Target, a DUF4274 domain-containing protein from the PVC group: MLLGFGWCHLRSSREAIRVAKLSDIDQIEAEIDAADQKLWNEFRTSMEVSAESFIQWQLCESLNNENGLLTWCVSRNHRTSAVWEMLDWIVTHGPGSYGLFYCHDDEDARESTISGHHPPKDYDNVFRVHRLLHGELTELDDPFFGLVQGNIDPVHPYDRDDEE

Starting binder, a 122-residue nanobody (VHH): QVQLQESGGGLVQAGGSLRLSCAASGTTAGLGTAGWYRQAPGKERELVASINRNGVPFYADSVKGRFTISRDNAKNTVYLQMNSLKPEDTAVYYCAVNFLDEGEKITIKRYWGQGTQVTVSS

Predicted complex (target, then binder):
Amino acid sequence: MLLGFGWCHLRSSREAIRVAKLSDIDQIEAEIDAADQKLWNEFRTSMEVSAESFIQWQLCESLNNENGLLTWCVSRNHRTSAVWEMLDWIVTHGPGSYGLFYCHDDEDARESTISGHHPPKDYDNVFRVHRLLHGELTELDDPFFGLVQGNIDPVHPYDRDDEE
Amino acid sequence: QVQLQESGGGLVQAGGSLRLSCAASGTTAGLGTAGWYRQAPGKERELVASINRNGVPFYADSVKGRFTISRDNAKNTVYLQMNSLKPEDTAVYYCAVNFLDEGEKITIKRYWGQGTQVTVSS
Repeated sequence: MLLGFGWCHLRSSREAIRVAKLSDIDQIEAEIDAADQKLWNEFRTSMEVSAESFIQWQLCESLNNENGLLTWCVSRNHRTSAVWEMLDWIVTHGPGSYGLFYCHDDEDARESTISGHHPPKDYDNVFRVHRLLHGELTELDDPFFGLVQGNIDPVHPYDRDDEE
Repeated sequence: QVQLQESGGGLVQAGGSLRLSCAASGTTAGLGTAGWYRQAPGKERELVASINRNGVPFYADSVKGRFTISRDNAKNTVYLQMNSLKPEDTAVYYCAVNFLDEGEKITIKRYWGQGTQVTVSS
């Protein structure tokens, strides 16, 4: 099961602002606004062409300059690549985007490789946070919920060590 | 260290063709979406074409039908075949590649090439 929710402010690059002179800023901001609108249209097209996406998503646009809030959720019996392909697209086409994807994947067989650390990470029993920022997606530890079984929920009898 | 090696730029007459190559090295991470960007003097860098790891391409309207992006995952190399070149295509072309690390952590990080000049004379 892959269960998750994410949001991001879908945005083109803001690099031109960092290096801008004050005399050019009005033109630069207009070009950025146009680039953002083009990006939002391209995103809608990319998701439609991907066809049978299992991602429920919404791109909220408004008449204000704070347009382009993307939200999505994933609720699947098994792992899917669709959400990672969407995020890869955003990293490529919307490098000014920032946001978070919060998910639990009970098919995540990864183990901690850090010897001597306890408890070992059990990736199928924790939420993971994926931060979109500066054209990168970075996986982080969840600071909020801890173990799915053993903190959010009791340990199920099938998964319990009978020697407890 | 990820390194991108670009090649294939140069001077060509209008109506001609060039093939750009971008080879990635220095990592065991899988290639995600790769693309070509261009920047003419005094203009913003723009996406020309991209291709995801499943081989699905995207093209800017200005190059659609004339340019073809492709990838060879065994060689970690991305190609841009540019046909029917116009003087408006004159720019520095940059390769950009996302690396996806599905090992210990899922990350997507973009790397840029140094750029290669393409000049199309009339």

The starting binder lies across a helical stretch of the target bearing Asp88, Thr92 and His93, while its CDR3 runs along a target strand from Glu136 to Glu139 and reaches the loop around Thr113. Numbering is sequential along each chain and follows no antibody scheme. All structures and effects on binding are computed predictions, and none is measured. Each variant is made from, and compared with, the parent, meaning the best design up to that point.

The mutation p.Asn52Thr alters a CDR2 residue that has no steady contact with the target. With this change, the binder is predicted to bind more strongly. Thr52 has no steady contact either, although binder Ile106 now rests against target Arg110. The local contacts do not explain the gain, which may be indirect. This variant becomes the parent.

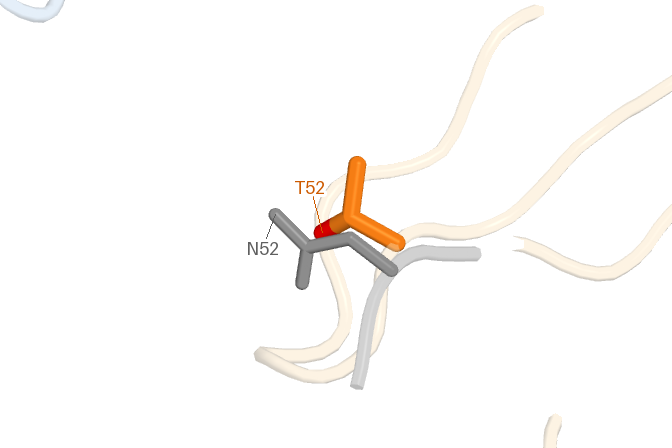
The binder mutation p.Asn52Thr, with the old side chain gray and the new one orange; target residues, blue in the close-ups, are too distant to appear here. These views use one predicted model apiece and draw its polar contacts as dashes; the text follows the consensus of the predictions, so the two can differ.

In CDR3, p.Ile106Pro replaces a residue that lies against target Arg110 and His130 and pairs its backbone with that of target Glu139. When this mutation is made, predicted binding is worse. Pro106 touches only target Trp84, and the hydrogen bonds to Glu139 are gone. Proline has no amide hydrogen to donate and restricts the backbone, so it probably cannot sustain the strand pairing. The parent is kept.

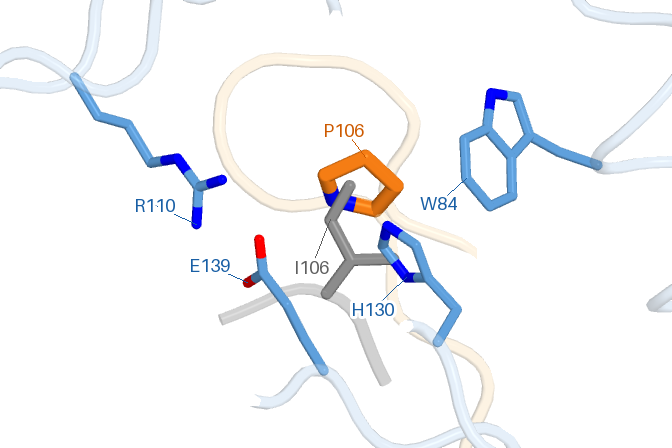
The site of p.Ile106Pro, with target Trp84, Arg110, His130 and Glu139.

In CDR1, p.Thr33Ser removes a methyl group from a residue that hydrogen-bonds to target Asp88 through both backbone and side chain and sits against target Thr92. The computed result is a probable large loss in affinity. Ser33 preserves the bonds to Asp88 but loses the Thr92 contact, and binder Arg110 loses its bond to the Thr92 backbone. The methyl group seems to matter, perhaps by filling space and orienting the hydroxyl. Thr33 is retained.

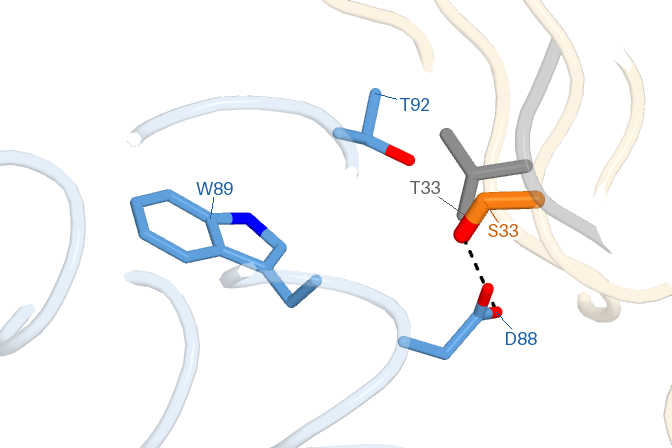
The site of p.Thr33Ser, with target Asp88, Trp89 and Thr92.

The mutation p.Lys109Glu reverses the charge of a CDR3 residue lying against target Glu136. The variant's predicted affinity sinks far below the parent's. No reliable binding arrangement emerges, so new contacts cannot be assigned. Repulsion between the introduced carboxylate and Glu136 is a plausible cause, and Lys109 stays.

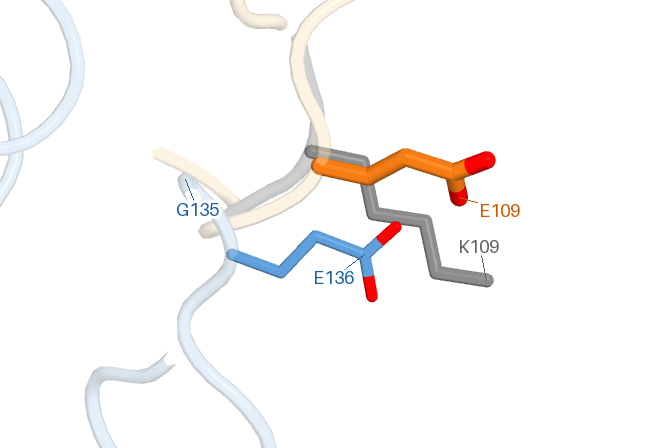
The p.Lys109Glu variant superimposed on the parent's pose, with target Gly135 and Glu136.

In CDR2, p.Phe58Trp enlarges an aromatic residue that rests on target Glu42 and His93. So modified, the binder is expected to bind more strongly. Trp58 keeps both contacts and adds a hydrogen bond to Glu42. The indole offers a broader face and an NH donor that phenylalanine lacks, which apparently outweighs the loss of contacts from binder Tyr37, Leu47 and Arg110 to target Thr92 or His93. The mutation is carried forward alongside Thr52.

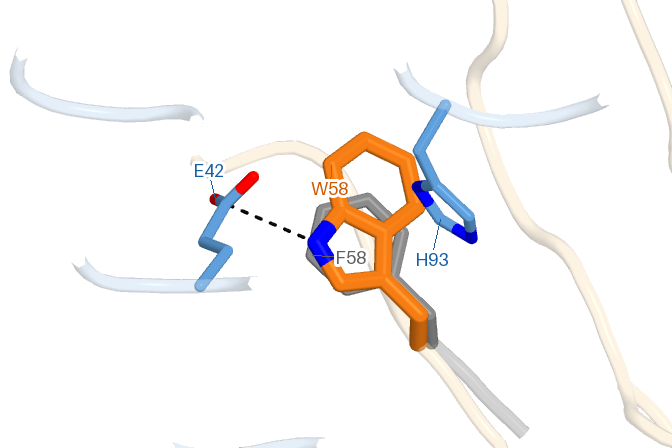
The site of p.Phe58Trp, with target Glu42 and His93.

At the same position, p.Trp58Asn exchanges the indole, with its Glu42 hydrogen bond and its contact with His93, for a small amide. Once this exchange is made, modelled binding is far worse. Asn58 only grazes the two target residues. Although asparagine can also donate a hydrogen bond, it is probably too short to do so here and covers little surface. The series Asn, Phe, Trp suggests that a large ring is needed, and Trp58 remains.

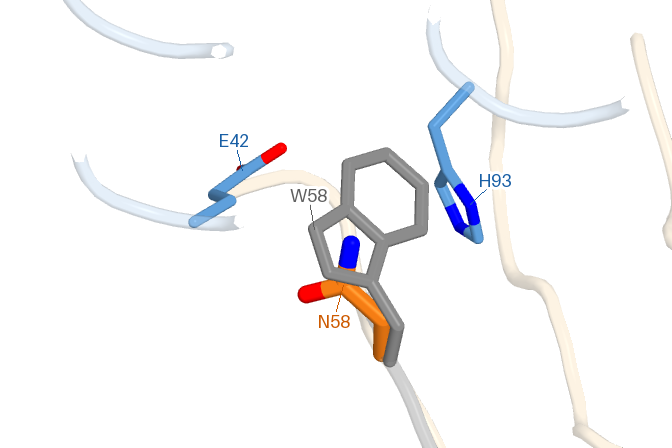
The site of p.Trp58Asn, with target Glu42 and His93.

The mutation p.Leu100Met affects a CDR3 residue in marginal contact with target Trp84. The prediction is that it probably makes no real difference to affinity. Met100 is just as loosely associated with Trp84, as might be expected when one hydrophobic side chain replaces another of similar size at the edge of an interface. The parent keeps Leu100.

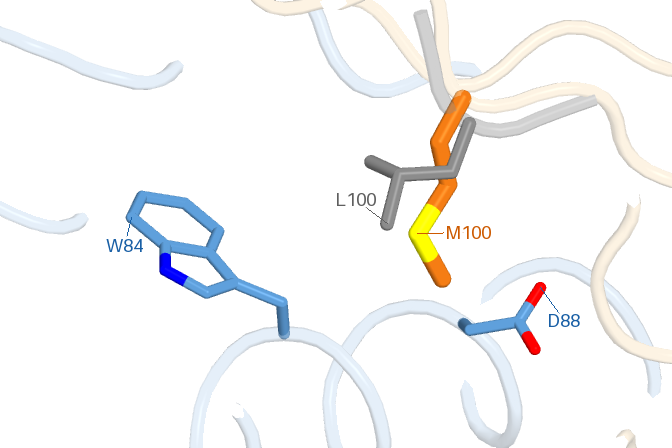
The site of p.Leu100Met, with target Trp84 and Asp88.

The mutation p.Thr33Lys puts a long, positively charged side chain in place of the threonine that bonds to target Asp88 and touches target Thr92. Computed affinity falls far below that of the parent, and the complex cannot be modelled with confidence. Lysine might complement Asp88 in charge, but it probably does not fit against the helix. Together with the serine variant, this suggests a site closely matched to threonine, which is kept.

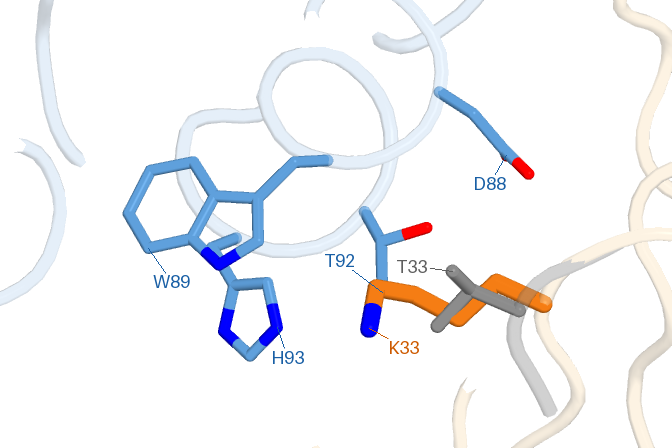
The site of p.Thr33Lys, with target Asp88, Trp89, Thr92 and His93.

In CDR3, p.Glu104Leu replaces a residue that touches and hydrogen-bonds to target Thr113, while its backbone bonds to target Arg110 and Tyr123. Carrying this mutation, the binder is predicted to bind about as strongly as before. Leu104 retains only the backbone bond to Arg110. The lost interactions evidently add little on balance, possibly because water competes well for polar groups on this loop. Glu104 stays in the parent.

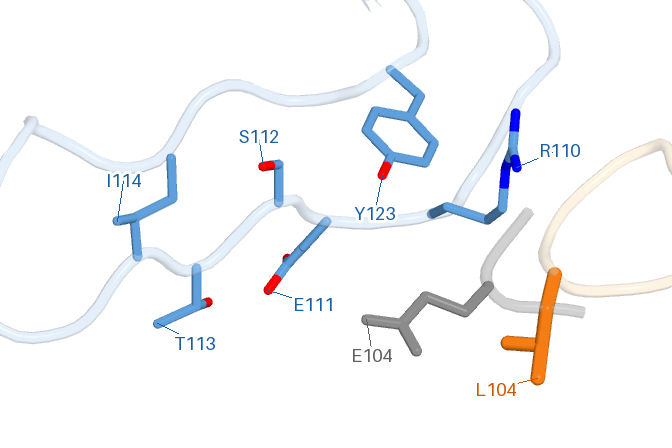
The site of p.Glu104Leu, with the target loop from Arg110 to Ile114 and target Tyr123.

The neighbouring mutation p.Lys105Arg conserves the charge of a residue lying along target Glu139. With arginine in place, predicted binding is better. Arg105 forms a salt bridge with target Asp141 and a hydrogen bond to the Glu139 backbone. Elsewhere, the backbone of binder Gly103 gains a bond to target Arg110, and binder Glu44 meets target Ala16. The reach and multiple donors of the guanidinium group likely compensate for its closeness to the positively charged target Arg128. The new parent carries Thr52, Trp58 and Arg105.

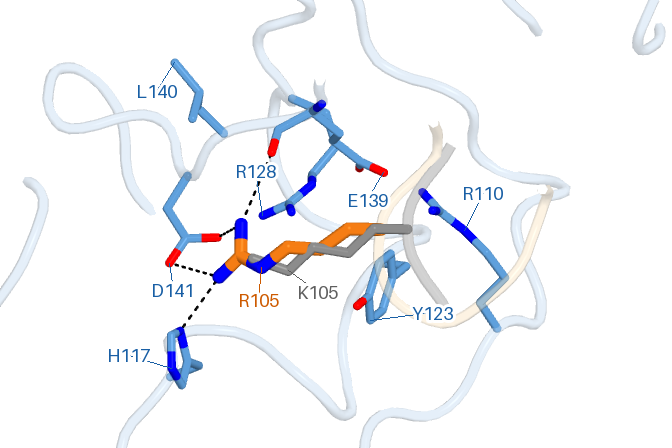
The site of p.Lys105Arg, with target residues including Arg128, Glu139 and Asp141.

The mutation p.Thr107Asp introduces a negative charge at a CDR3 residue that rests against target Thr138. The modelling points to a large loss in affinity. Asp107 bonds to the backbone of target Glu139, but it loses the Thr138 contact and sits near the Glu139 carboxylate. Charge repulsion is a likely contributor, and aspartate also favors a strand conformation less than threonine does. The mutation is dropped.

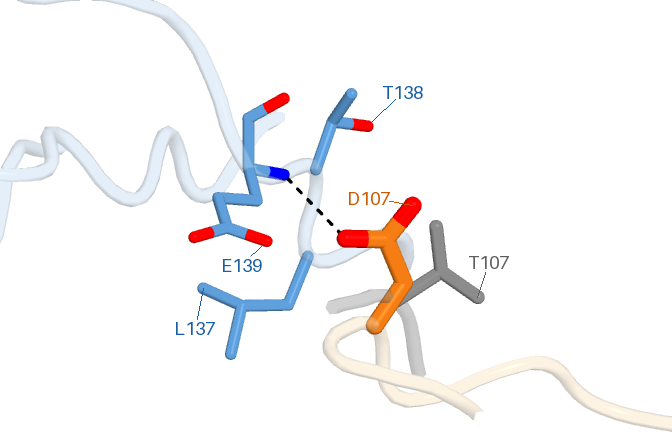
The site of p.Thr107Asp, with target Leu137, Thr138 and Glu139.

The mutation p.Ile108Asn makes polar a CDR3 side chain that nestles among target Leu87, Asp88, Val91 and Leu137, at a position whose backbone pairs with Leu137. This variant's expected affinity drops far below the parent's, with no dependable placement on the target. Isoleucine appears to anchor CDR3 in a largely hydrophobic pocket between helix and strand, where an amide would shed water and find few partners. Ile108 is retained.

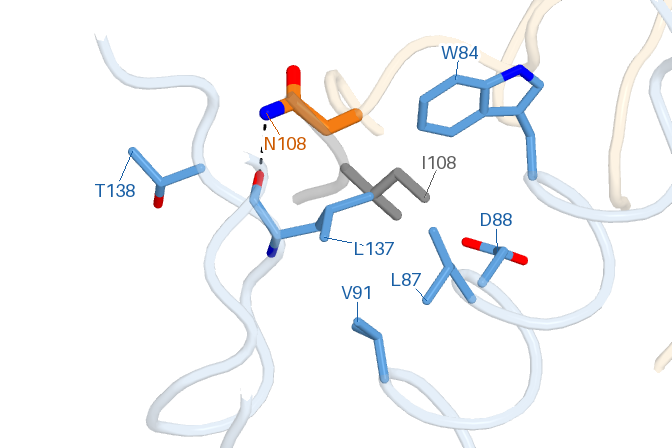
The site of p.Ile108Asn, with target residues including Leu87, Asp88, Val91 and Leu137.

In CDR2, p.Ser50Pro replaces a small residue that hydrogen-bonds to target His93. Altered in this way, the binder is predicted to bind less strongly. Pro50 and binder Leu47 now touch target Thr92, but the His93 bond is lost, as is the bond from binder Asn98 to the backbone of target Asp88. The missing hydroxyl probably contributes, and proline may also distort the binder's own strand. The parent is unchanged.

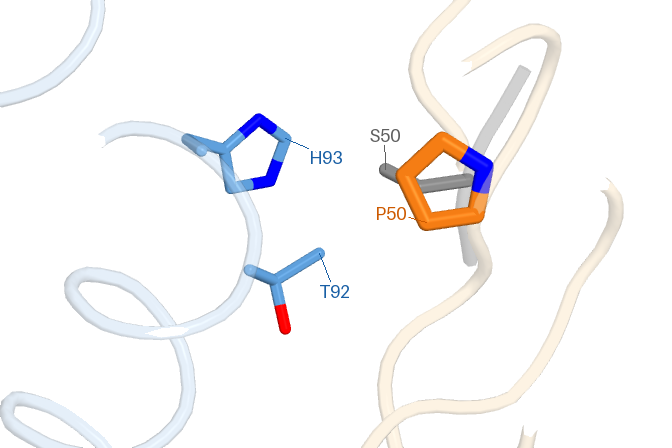
The site of p.Ser50Pro, with target Thr92 and His93.

The mutation p.Gly103Tyr adds a bulky ring to a CDR3 residue whose backbone bonds to target Arg110. When it is introduced, computed binding is worse. Tyr103 loses that bond and makes only glancing contact with Arg110, while binder Glu104 loses a bond to target Thr113. Glycine may allow a loop shape that tyrosine disfavors, and the ring finds no substantial partner in return. Gly103 is kept.

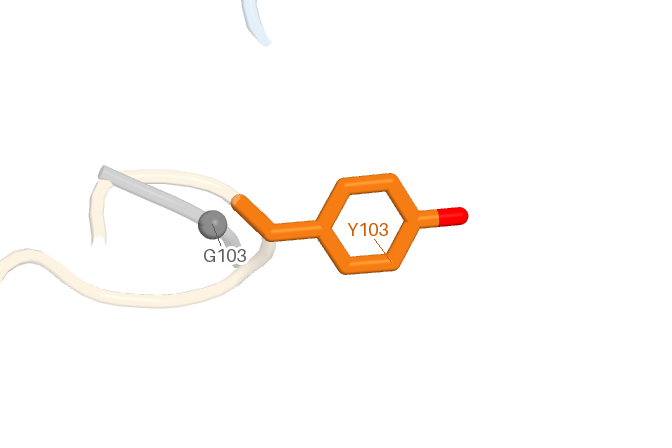
The site of p.Gly103Tyr, with no target residue near enough to be drawn.

The mutation p.Ile106Pro is now made in the parent containing Trp58 and Arg105, where Ile106 contacts target Trp84, Arg110, His130 and Glu139 and pairs with the Glu139 backbone. The prediction is a probable loss in affinity. Pro106 touches Trp84 and His130 but forms no hydrogen bond to Glu139. The same effect in two backgrounds supports a need for strand pairing at this position, and Ile106 remains.

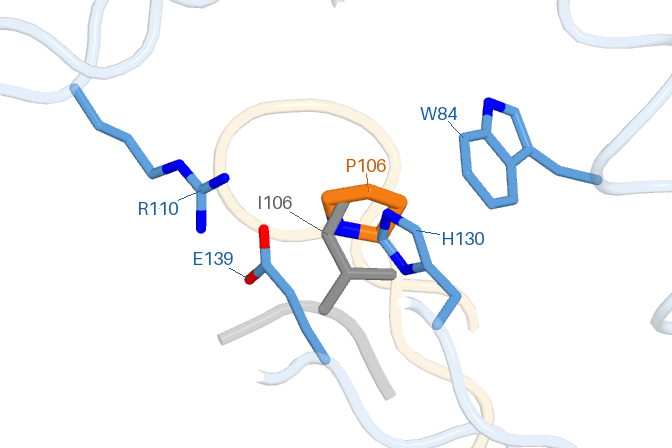
The site of p.Ile106Pro in the Arg105-containing binder, with target Trp84, Arg110, His130 and Glu139.

The mutation p.Ile106Tyr replaces the same isoleucine, with its Glu139 pairing and surrounding contacts, by a larger aromatic residue. The variant's modelled affinity slips below the parent's. Tyr106 touches target Trp84 and His130 and hydrogen-bonds to target Arg79 and His130, yet it no longer pairs with Glu139. Unlike proline it has an amide hydrogen, so its bulk probably displaces the backbone. Both substitutions thus lose the same pairing, and isoleucine is kept.

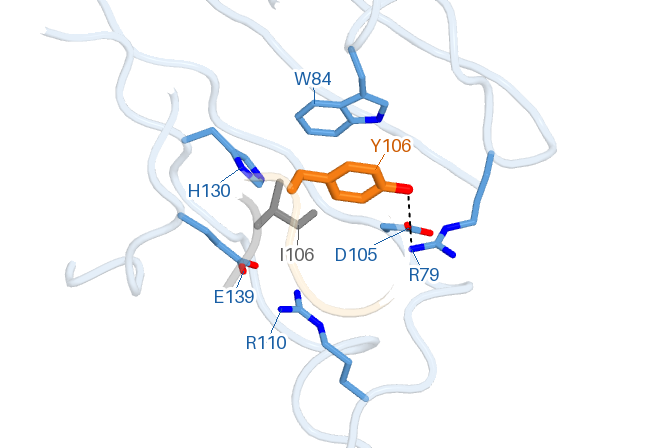
The site of p.Ile106Tyr, with target residues including Arg79, Trp84, His130 and Glu139.

The mutation p.Ser50Leu substitutes a larger hydrophobic side chain for the serine that bonds to target His93. With leucine here, the binder is expected to bind far less strongly, and no credible complex is obtained. Leucine, like proline, lacks the hydroxyl, and its greater reach may also crowd target Thr92 and His93, which would account for the larger penalty. Ser50 is retained.

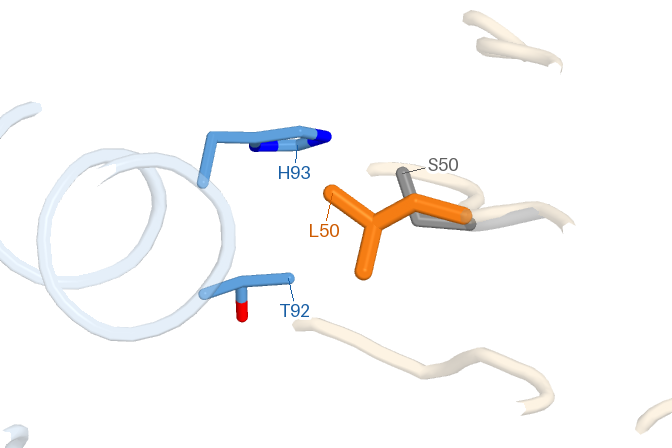
The p.Ser50Leu variant superimposed on the parent's pose, with target Thr92 and His93.

The best design overall is p.Asn52Thr+p.Phe58Trp+p.Lys105Arg. It is predicted to bind far better than the starting nanobody, and its interface is modelled with confidence.

Final sequence: QVQLQESGGGLVQAGGSLRLSCAASGTTAGLGTAGWYRQAPGKERELVASITRNGVPWYADSVKGRFTISRDNAKNTVYLQMNSLKPEDTAVYYCAVNFLDEGERITIKRYWGQGTQVTVSS

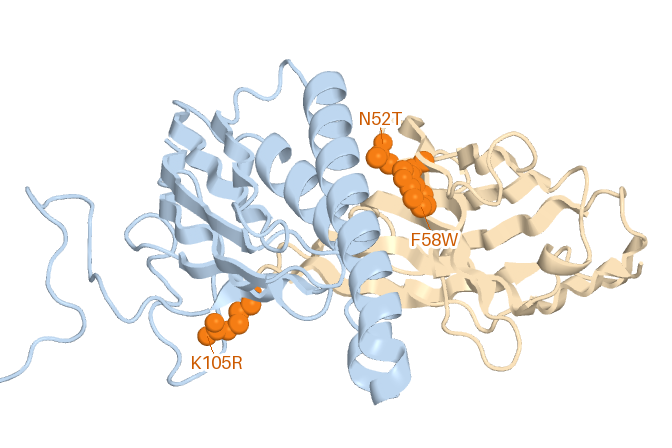
The final complex, with the target pale blue, the binder pale orange and the side chains that differ from the start shown as orange spheres.

Against this target, the predictions favor a binder that fits the helical surface closely and pairs with the adjacent strand. On the helical side, they favor threonine at binder position 33 against target Asp88 and Thr92, a small hydroxyl at 50 for target His93, and a large aromatic donor at 58 for target Glu42. Threonine is preferred to asparagine at 52, for reasons that remain unclear. Binder Asn98 also bonds to target Asp88 and Thr92, though its contribution is untested.

Along the strand, the predictions favor isoleucine at binder positions 106 and 108, combining hydrophobic contact with backbone pairing to target Glu139 and Leu137. The residues alternating with them suit an acidic surface: arginine at 105 for target Asp141, neutral threonine at 107 and lysine at 109 beside target Glu136. Glycine is favored at 103, whereas 100 and 104 tolerate the substitutions tried. The changes to avoid are acidic residues at 107 or 109, a polar residue at 108, proline or tyrosine at 106, added bulk at 33, 50 or 103, and smaller side chains at 33 or 58.